# Editing a nanobody against ribosomal protein uL24

The target is bacterial large ribosomal subunit protein uL24.

Target sequence: MKKIRKGDKVKVIAGNDRGREGDVMRVYPNIERIIVKGVGIITRHQRPTQRQREGGIIEREGTIPLSNVLLICPECDRPTRVGFTVLETGEKLRLCKQCGQSFD

Starting nanobody, numbered sequentially along the chain: QVQLVESGGGLVQAGGSLRLSCVVSGSTSRVVLMGWYRQAPGKQRELVAAITLSGTAYYVDSVKGRFTISKDNAKKTVYLQMNSLKPEDTADYFCNLRRYIGGLEDVWGQGTQVTVSS

A model of the two together, with the target as the first chain:
Amino acid sequence: MKKIRKGDKVKVIAGNDRGREGDVMRVYPNIERIIVKGVGIITRHQRPTQRQREGGIIEREGTIPLSNVLLICPECDRPTRVGFTVLETGEKLRLCKQCGQSFD
Amino acid sequence: QVQLVESGGGLVQAGGSLRLSCVVSGSTSRVVLMGWYRQAPGKQRELVAAITLSGTAYYVDSVKGRFTISKDNAKKTVYLQMNSLKPEDTADYFCNLRRYIGGLEDVWGQGTQVTVSS
């Protein structure tokens, strides 16, 4: 069960983007990295091609380590560690360790 | 300190209906889930239904379509509407509140007996 999922709001707590917040665009669980909207911006030089005669400088979100973020709880709006509770029906729910509320 | 008080149990014929109520006294901060469990004589207590603070409900298969869990936040009350009751539903019904206070904790009510006669 994943603590951080696509669409979650997160706060960056470490690295060059510390203090920034954004929505998770993609999770790469096997390498423990994520893409967060507006965070980890990288510069790429796009070379001219036969189909695109204009090259240029492109900025886009790169990946950042999953360990560099905390989830922002949708209920209390605070950065939080994520806990879990398991129902006897087999469902696992995420819970906010700050306010105690379950979410998804 | 949180306390749970159930009411609404009783004797009913098969096919009948009952509504259980559970009033929560004390703080409702840090609540993860609220729910209903039941225990028949000689059996382990089992989940019947659970509800999140946002209103998402979960049911065991044996009660789906017959039971409805709901809540009234203003009255700090959780309900279990039980329709189409069967003798197999006979049990002591317990209100449960799960909260996160340094870890997961369950708070239980005293129970209310439901007896379904054929």

Every structure and outcome here is computed, and none is measured in an experiment.

## L53Y

L53, in the binder's CDR2, rests against target Q101. What happens when a larger, aromatic tyrosine replaces it?

Prediction: The modelled interface is essentially unchanged, and the starting design remains the template, the best design so far. Y53 also lies against Q101, suggesting that there is room for a ring but little to gain from one.

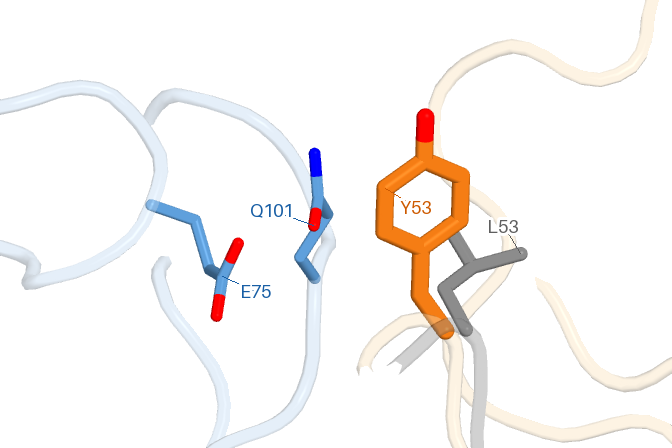
L53Y near target E75 and Q101, with the old side chain gray, the new one orange and target residues blue. Only one of the repeated predictions is pictured each time, with dashes for its possible hydrogen bonds; the text counts only contacts that most of the models share.

## V32I

In CDR1, binder V32 nestles against target T85 and L95 while its backbone hydrogen-bonds to target S102. How does isoleucine, one carbon larger, fare?

Prediction: The edit is expected to hurt badly and is dropped. The variant cannot be placed on the target with confidence, so its contacts are unknown. The space around valine may be too tight for a longer branch.

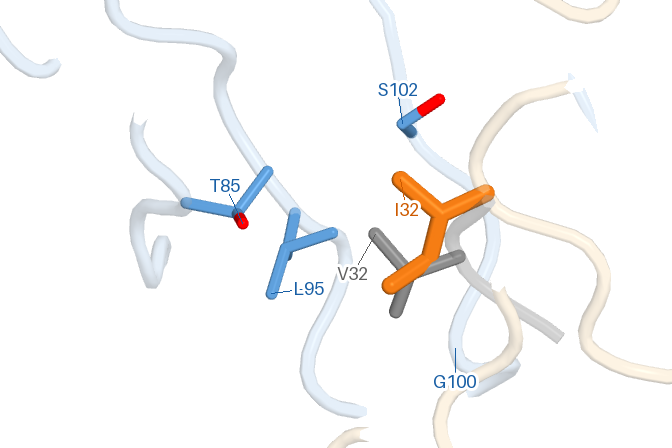
V32I beside target T85, L95, G100 and S102.

## R30K

The binder's R30, in CDR1, hydrogen-bonds to the backbone of target K97 and Q98 and lies against C99. What does lysine, also positively charged, do here?

Prediction: Predicted binding is weaker, so arginine stays. K30 keeps the bond to the Q98 backbone but loses the contacts with K97 and C99. Arginine's broad guanidinium group can probably bridge neighboring backbone carbonyls in a way that lysine's compact amine cannot.

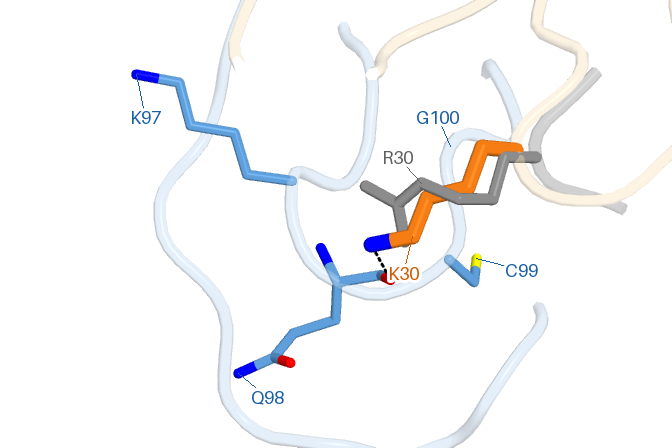
R30K beside target K97, Q98, C99 and G100.

## L104Q

L104, in the binder's CDR3, sits against target T85. What follows from swapping this hydrophobic residue for polar glutamine?

Prediction: The modelled interface improves, and this variant becomes the template. Q104 hydrogen-bonds to target T85 and the F84 backbone while packing against T85 and L95. Binder R98 also gains a hydrogen bond to the backbone of target V86. The amide likely satisfies polar groups along this target strand, something leucine cannot do.

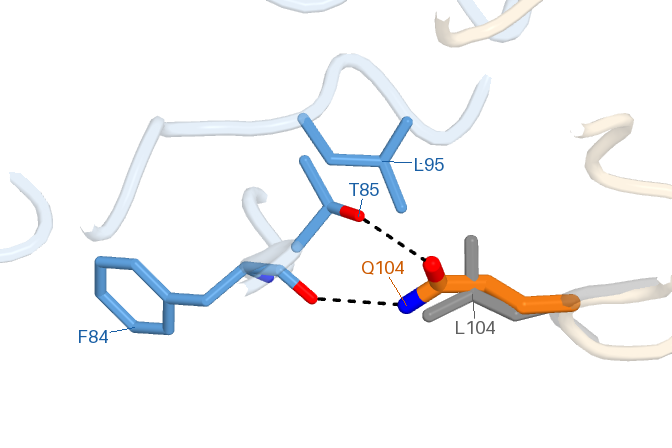
L104Q with target F84, T85 and L95.

## Y100L

Binder Y100, in CDR3, leans on target L95 and K97. How does the template, now carrying Q104, respond to leucine here?

Prediction: The modelled interface deteriorates sharply, and tyrosine is retained. No reliable arrangement of the complex emerges. This particular template may depend on the ring's broad surface, though there are no new contacts to confirm that.

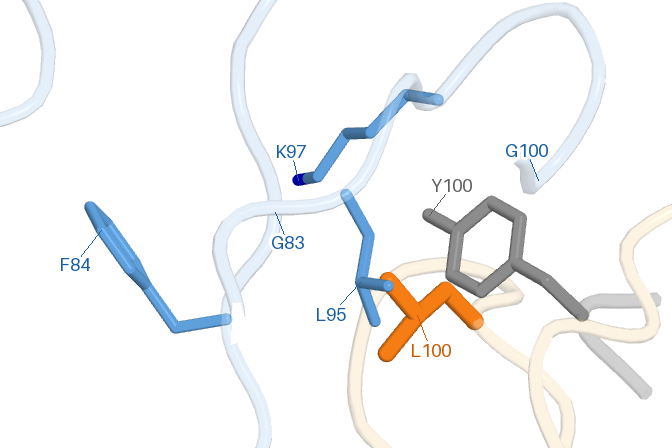
Y100L among target G83, F84, L95, K97 and G100.

## R30Q

Binder R30 reaches the backbone of target K97 and Q98 and touches C99. What if neutral glutamine, which can also donate hydrogen bonds, takes its place?

Prediction: Binding is predicted to be much weaker, and the edit is discarded. The binder's position becomes uncertain. Glutamine is shorter and uncharged, so it may be unable to hold this target loop.

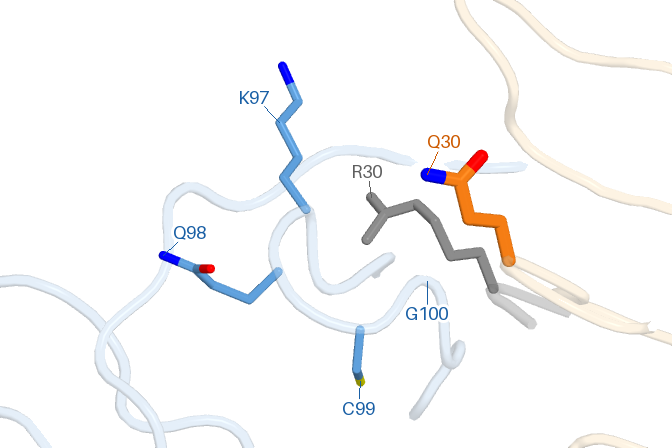
R30Q next to the target stretch from K97 to G100.

## R30Y

What does tyrosine, with its rigid ring and hydroxyl tip, do where binder R30 meets the target loop at K97, Q98 and C99?

Prediction: This change is expected to hurt greatly, so the template keeps R30. The variant yields no dependable pose. Bulk and a hydroxyl apparently cannot replace a flexible chain ending in positively charged hydrogen-bond donors.

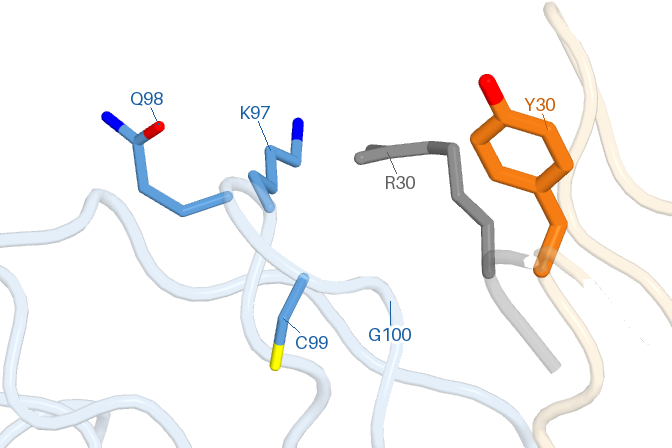
R30Y with target K97, Q98, C99 and G100.

## R30N

Asparagine carries an amide on a short side chain. How does it compare with binder R30, which bonds to the backbone of target K97 and Q98 and rests on C99?

Prediction: Predicted binding is far weaker, and arginine again stays. The complex is too uncertain to show contacts, but asparagine probably falls short of the loop. Since lysine costs the least of these replacements, both reach and positive charge seem to matter.

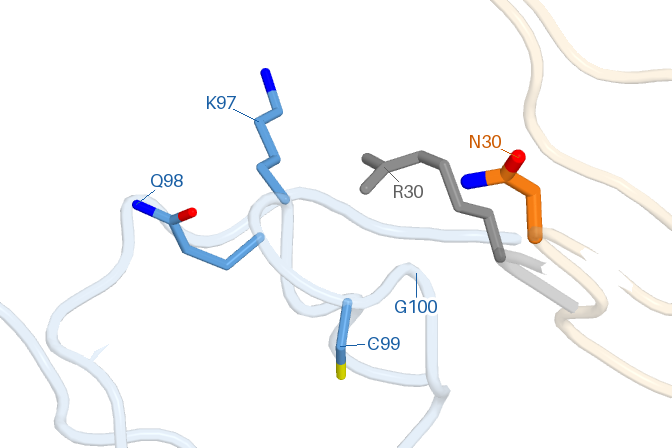
R30N alongside target residues K97 through G100.

## R98L

In the template's CDR3, R98 hydrogen-bonds to target T85 and the V86 backbone. What is the effect of a nonpolar leucine?

Prediction: The modelled interface deteriorates severely, and the edit is not kept. No trustworthy placement is found for the binder. Leucine's side chain cannot form hydrogen bonds, so the edit likely removes an anchor on the strand that binder Q104 also engages.

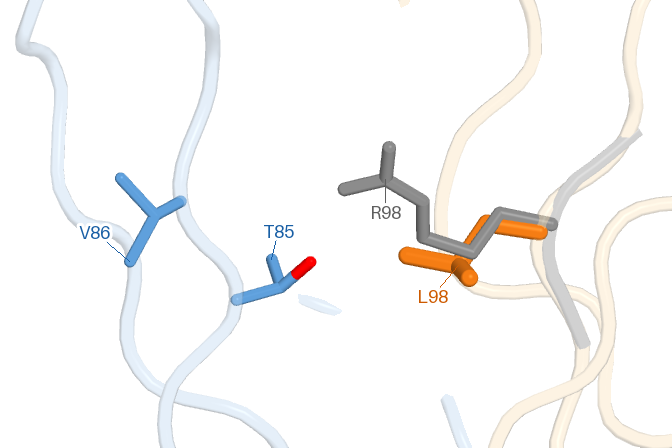
R98L near target T85 and V86, with the variant laid onto the template's pose.

## L53M

Binder L53 contacts target Q101 from CDR2. What comes of trading its branched side chain for unbranched methionine?

Prediction: Predicted binding is stronger, and M53 joins Q104 in the template. Methionine touches the same target residue, Q101, so the contacts alone do not explain the gain. Its flexible chain may fit that surface more closely than either leucine or tyrosine.

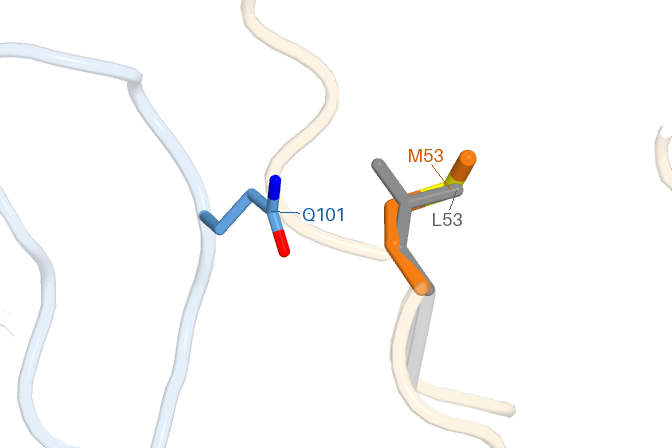
L53M beside target Q101.

## Y100L with M53 present

Binder Y100 still rests on target L95 and K97. What does leucine do now that the template also carries M53?

Prediction: This time the modelled interface holds about level, and the template keeps tyrosine. L100 packs against target L95, K97 and G100, while binder R30 loses its contact with target C99. M53 may steady the complex enough to tolerate a smaller hydrophobic residue here. An edit's predicted effect can thus depend on the rest of the binder.

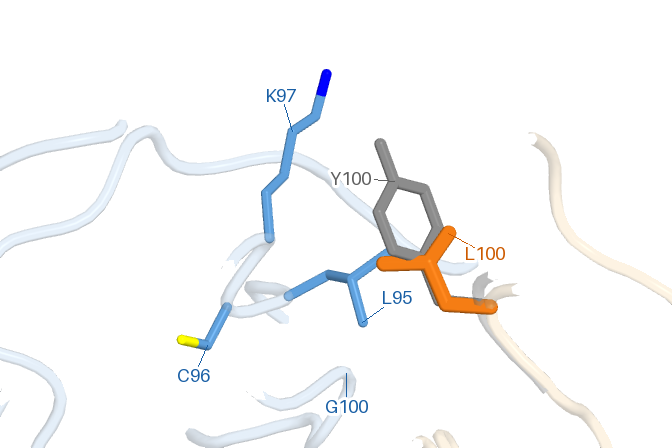
Y100L with target L95, C96, K97 and G100.

## Y59R

Y59, in the binder's CDR2, has no consistent contact with the target. What happens when it becomes arginine?

Prediction: The edit is expected to hurt and is left out. R59 makes no lasting target contact either, so the contacts offer no explanation. Tyrosine might support the local fold that positions its binder neighbor Y58.

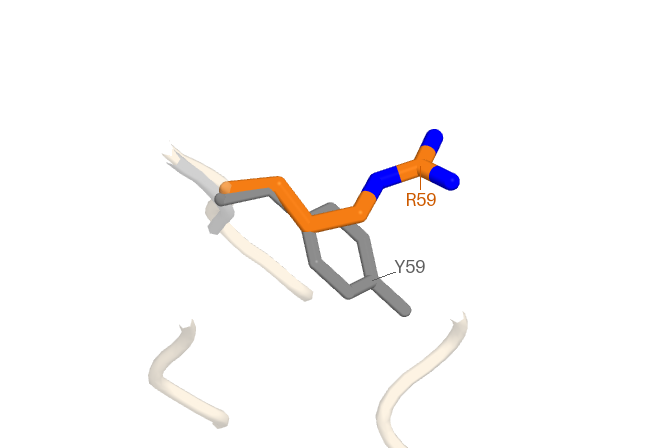
Y59R, with no target residue close enough to be drawn.

## V32P

Binder V32 meets target T85 and L95 with its side chain and target S102 with its backbone. How does proline, whose ring closes onto the backbone, behave here?

Prediction: Much weaker binding is predicted, and valine stays. The binder shifts, leaving P32 only grazing target Q101. Binder R30 lets go of target K97, Q98 and C99 and hydrogen-bonds to the P74 backbone instead. Binder L33 and T52 gain packing against target S102 and L93, respectively. Proline restricts the backbone and lacks an amide hydrogen, which may disrupt the fit of CDR1. Together with V32I, this suggests a site sensitive to exact shape.

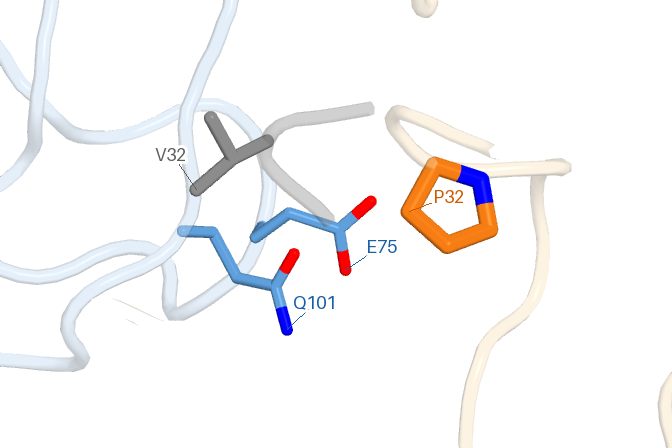
V32P near target E75 and Q101, with the old binder laid onto the new pose.

## Y58E

From CDR2, binder Y58 lies across target L87, E91 and L93. What results from putting negatively charged glutamate there?

Prediction: The modelled interface deteriorates greatly, so Y58 is retained. Where the variant would sit is unclear. Glutamate probably covers the target's leucines poorly, and its charge may be repelled by E91.

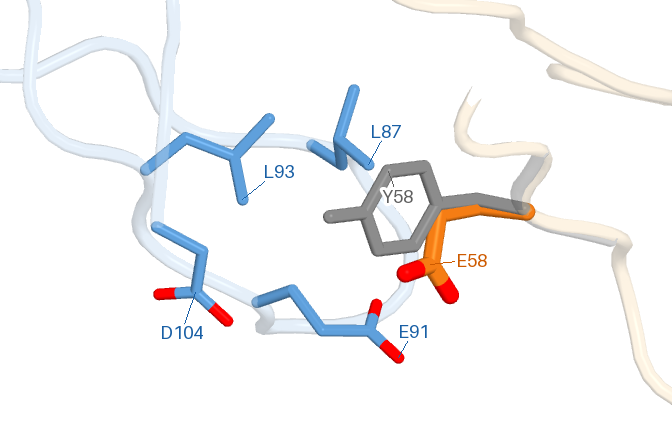
Y58E near target L87, E91, L93 and D104, with the variant laid onto the template's pose.

## T52I

T52, in the binder's CDR2, only brushes target L93 and S102. How does isoleucine, similarly branched but larger and nonpolar, compare?

Prediction: The edit is expected to help, and I52 enters the template alongside M53 and Q104. It packs against target S102, and binder V32 gains a backbone-to-backbone hydrogen bond with that same residue, although binder L33 loses contact with target L93. Isoleucine plausibly fills a gap and helps seat CDR1 against the target strand.

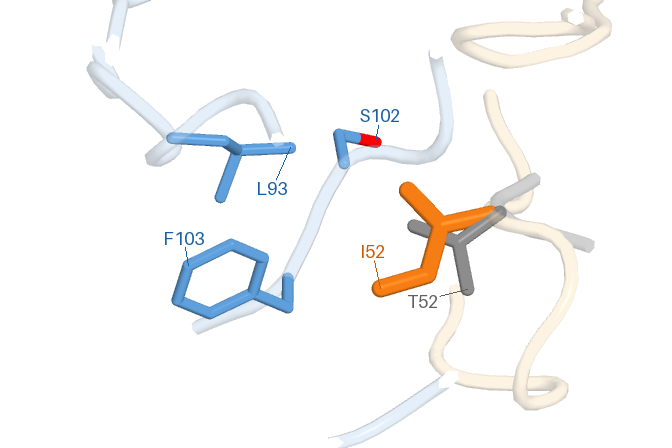
T52I beside target L93, S102 and F103.

## T56R

Binder T56, also in CDR2, makes only glancing contact with target D104. What does a long, positively charged arginine change?

Prediction: Predicted binding stays about the same, and the template keeps threonine. R56 does form a salt bridge with D104. At the target's chain end, that attraction may be offset by the cost of shedding water and ordering flexible groups.

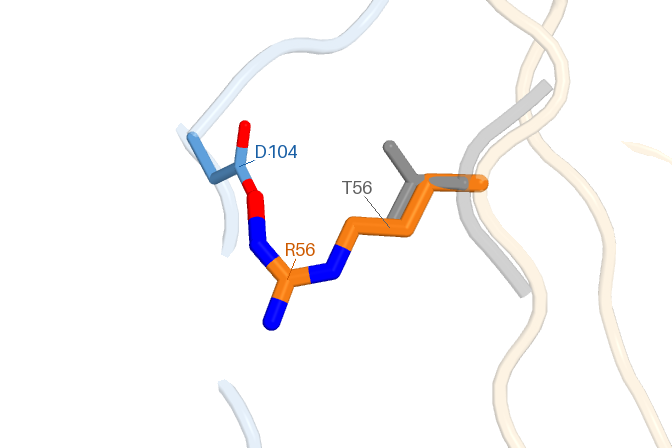
T56R next to target D104.

## The design with T52I, L53M and L104Q

The best design overall combines T52I, L53M and L104Q. Its predicted binding is much stronger than that of the starting nanobody, and its interface is modelled with moderate confidence.

Final sequence: QVQLVESGGGLVQAGGSLRLSCVVSGSTSRVVLMGWYRQAPGKQRELVAAIIMSGTAYYVDSVKGRFTISKDNAKKTVYLQMNSLKPEDTADYFCNLRRYIGGQEDVWGQGTQVTVSS

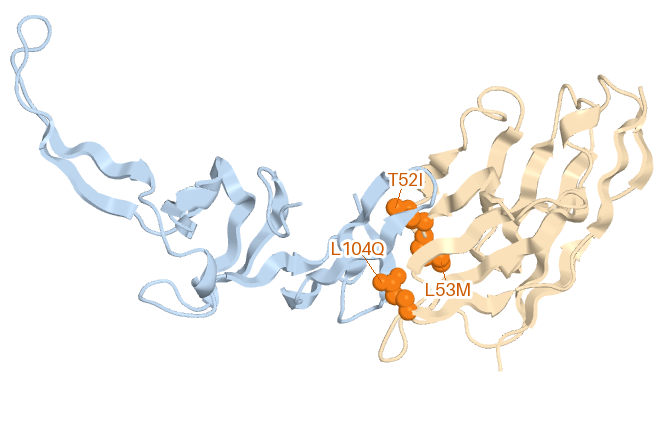
The whole final complex, with the target pale blue, the binder pale orange and the side chains changed by T52I, L53M and L104Q as orange spheres.

## What does this target want from a binder?

The predictions favor hydrogen bonds to the target's backbone, supported by close packing. Binder position 30 calls for arginine to hold the target loop from K97 to C99. In CDR3, arginine at 98 and glutamine at 104 supply polar partners for the target strand from F84 to V86.

For packing, the models favor a compact valine at binder position 32, against target T85 and L95, with its backbone free to bond to S102. In CDR2, they prefer nonpolar isoleucine at 52 against target S102, flexible methionine at 53 against target Q101, and aromatic tyrosine at 58 over target L87, E91 and L93. Tyrosine is the safer choice at binder position 100, since leucine is tolerated only with M53 present. The binder's framework residues Y37 and L47 touch target E88, but their preferences are untested.

The predictions argue against replacing binder R30, even with lysine, and against isoleucine or proline at 32, leucine at 98, glutamate at 58 and arginine at 59. Tyrosine at 53 and a salt bridge from 56 bring no clear predicted benefit.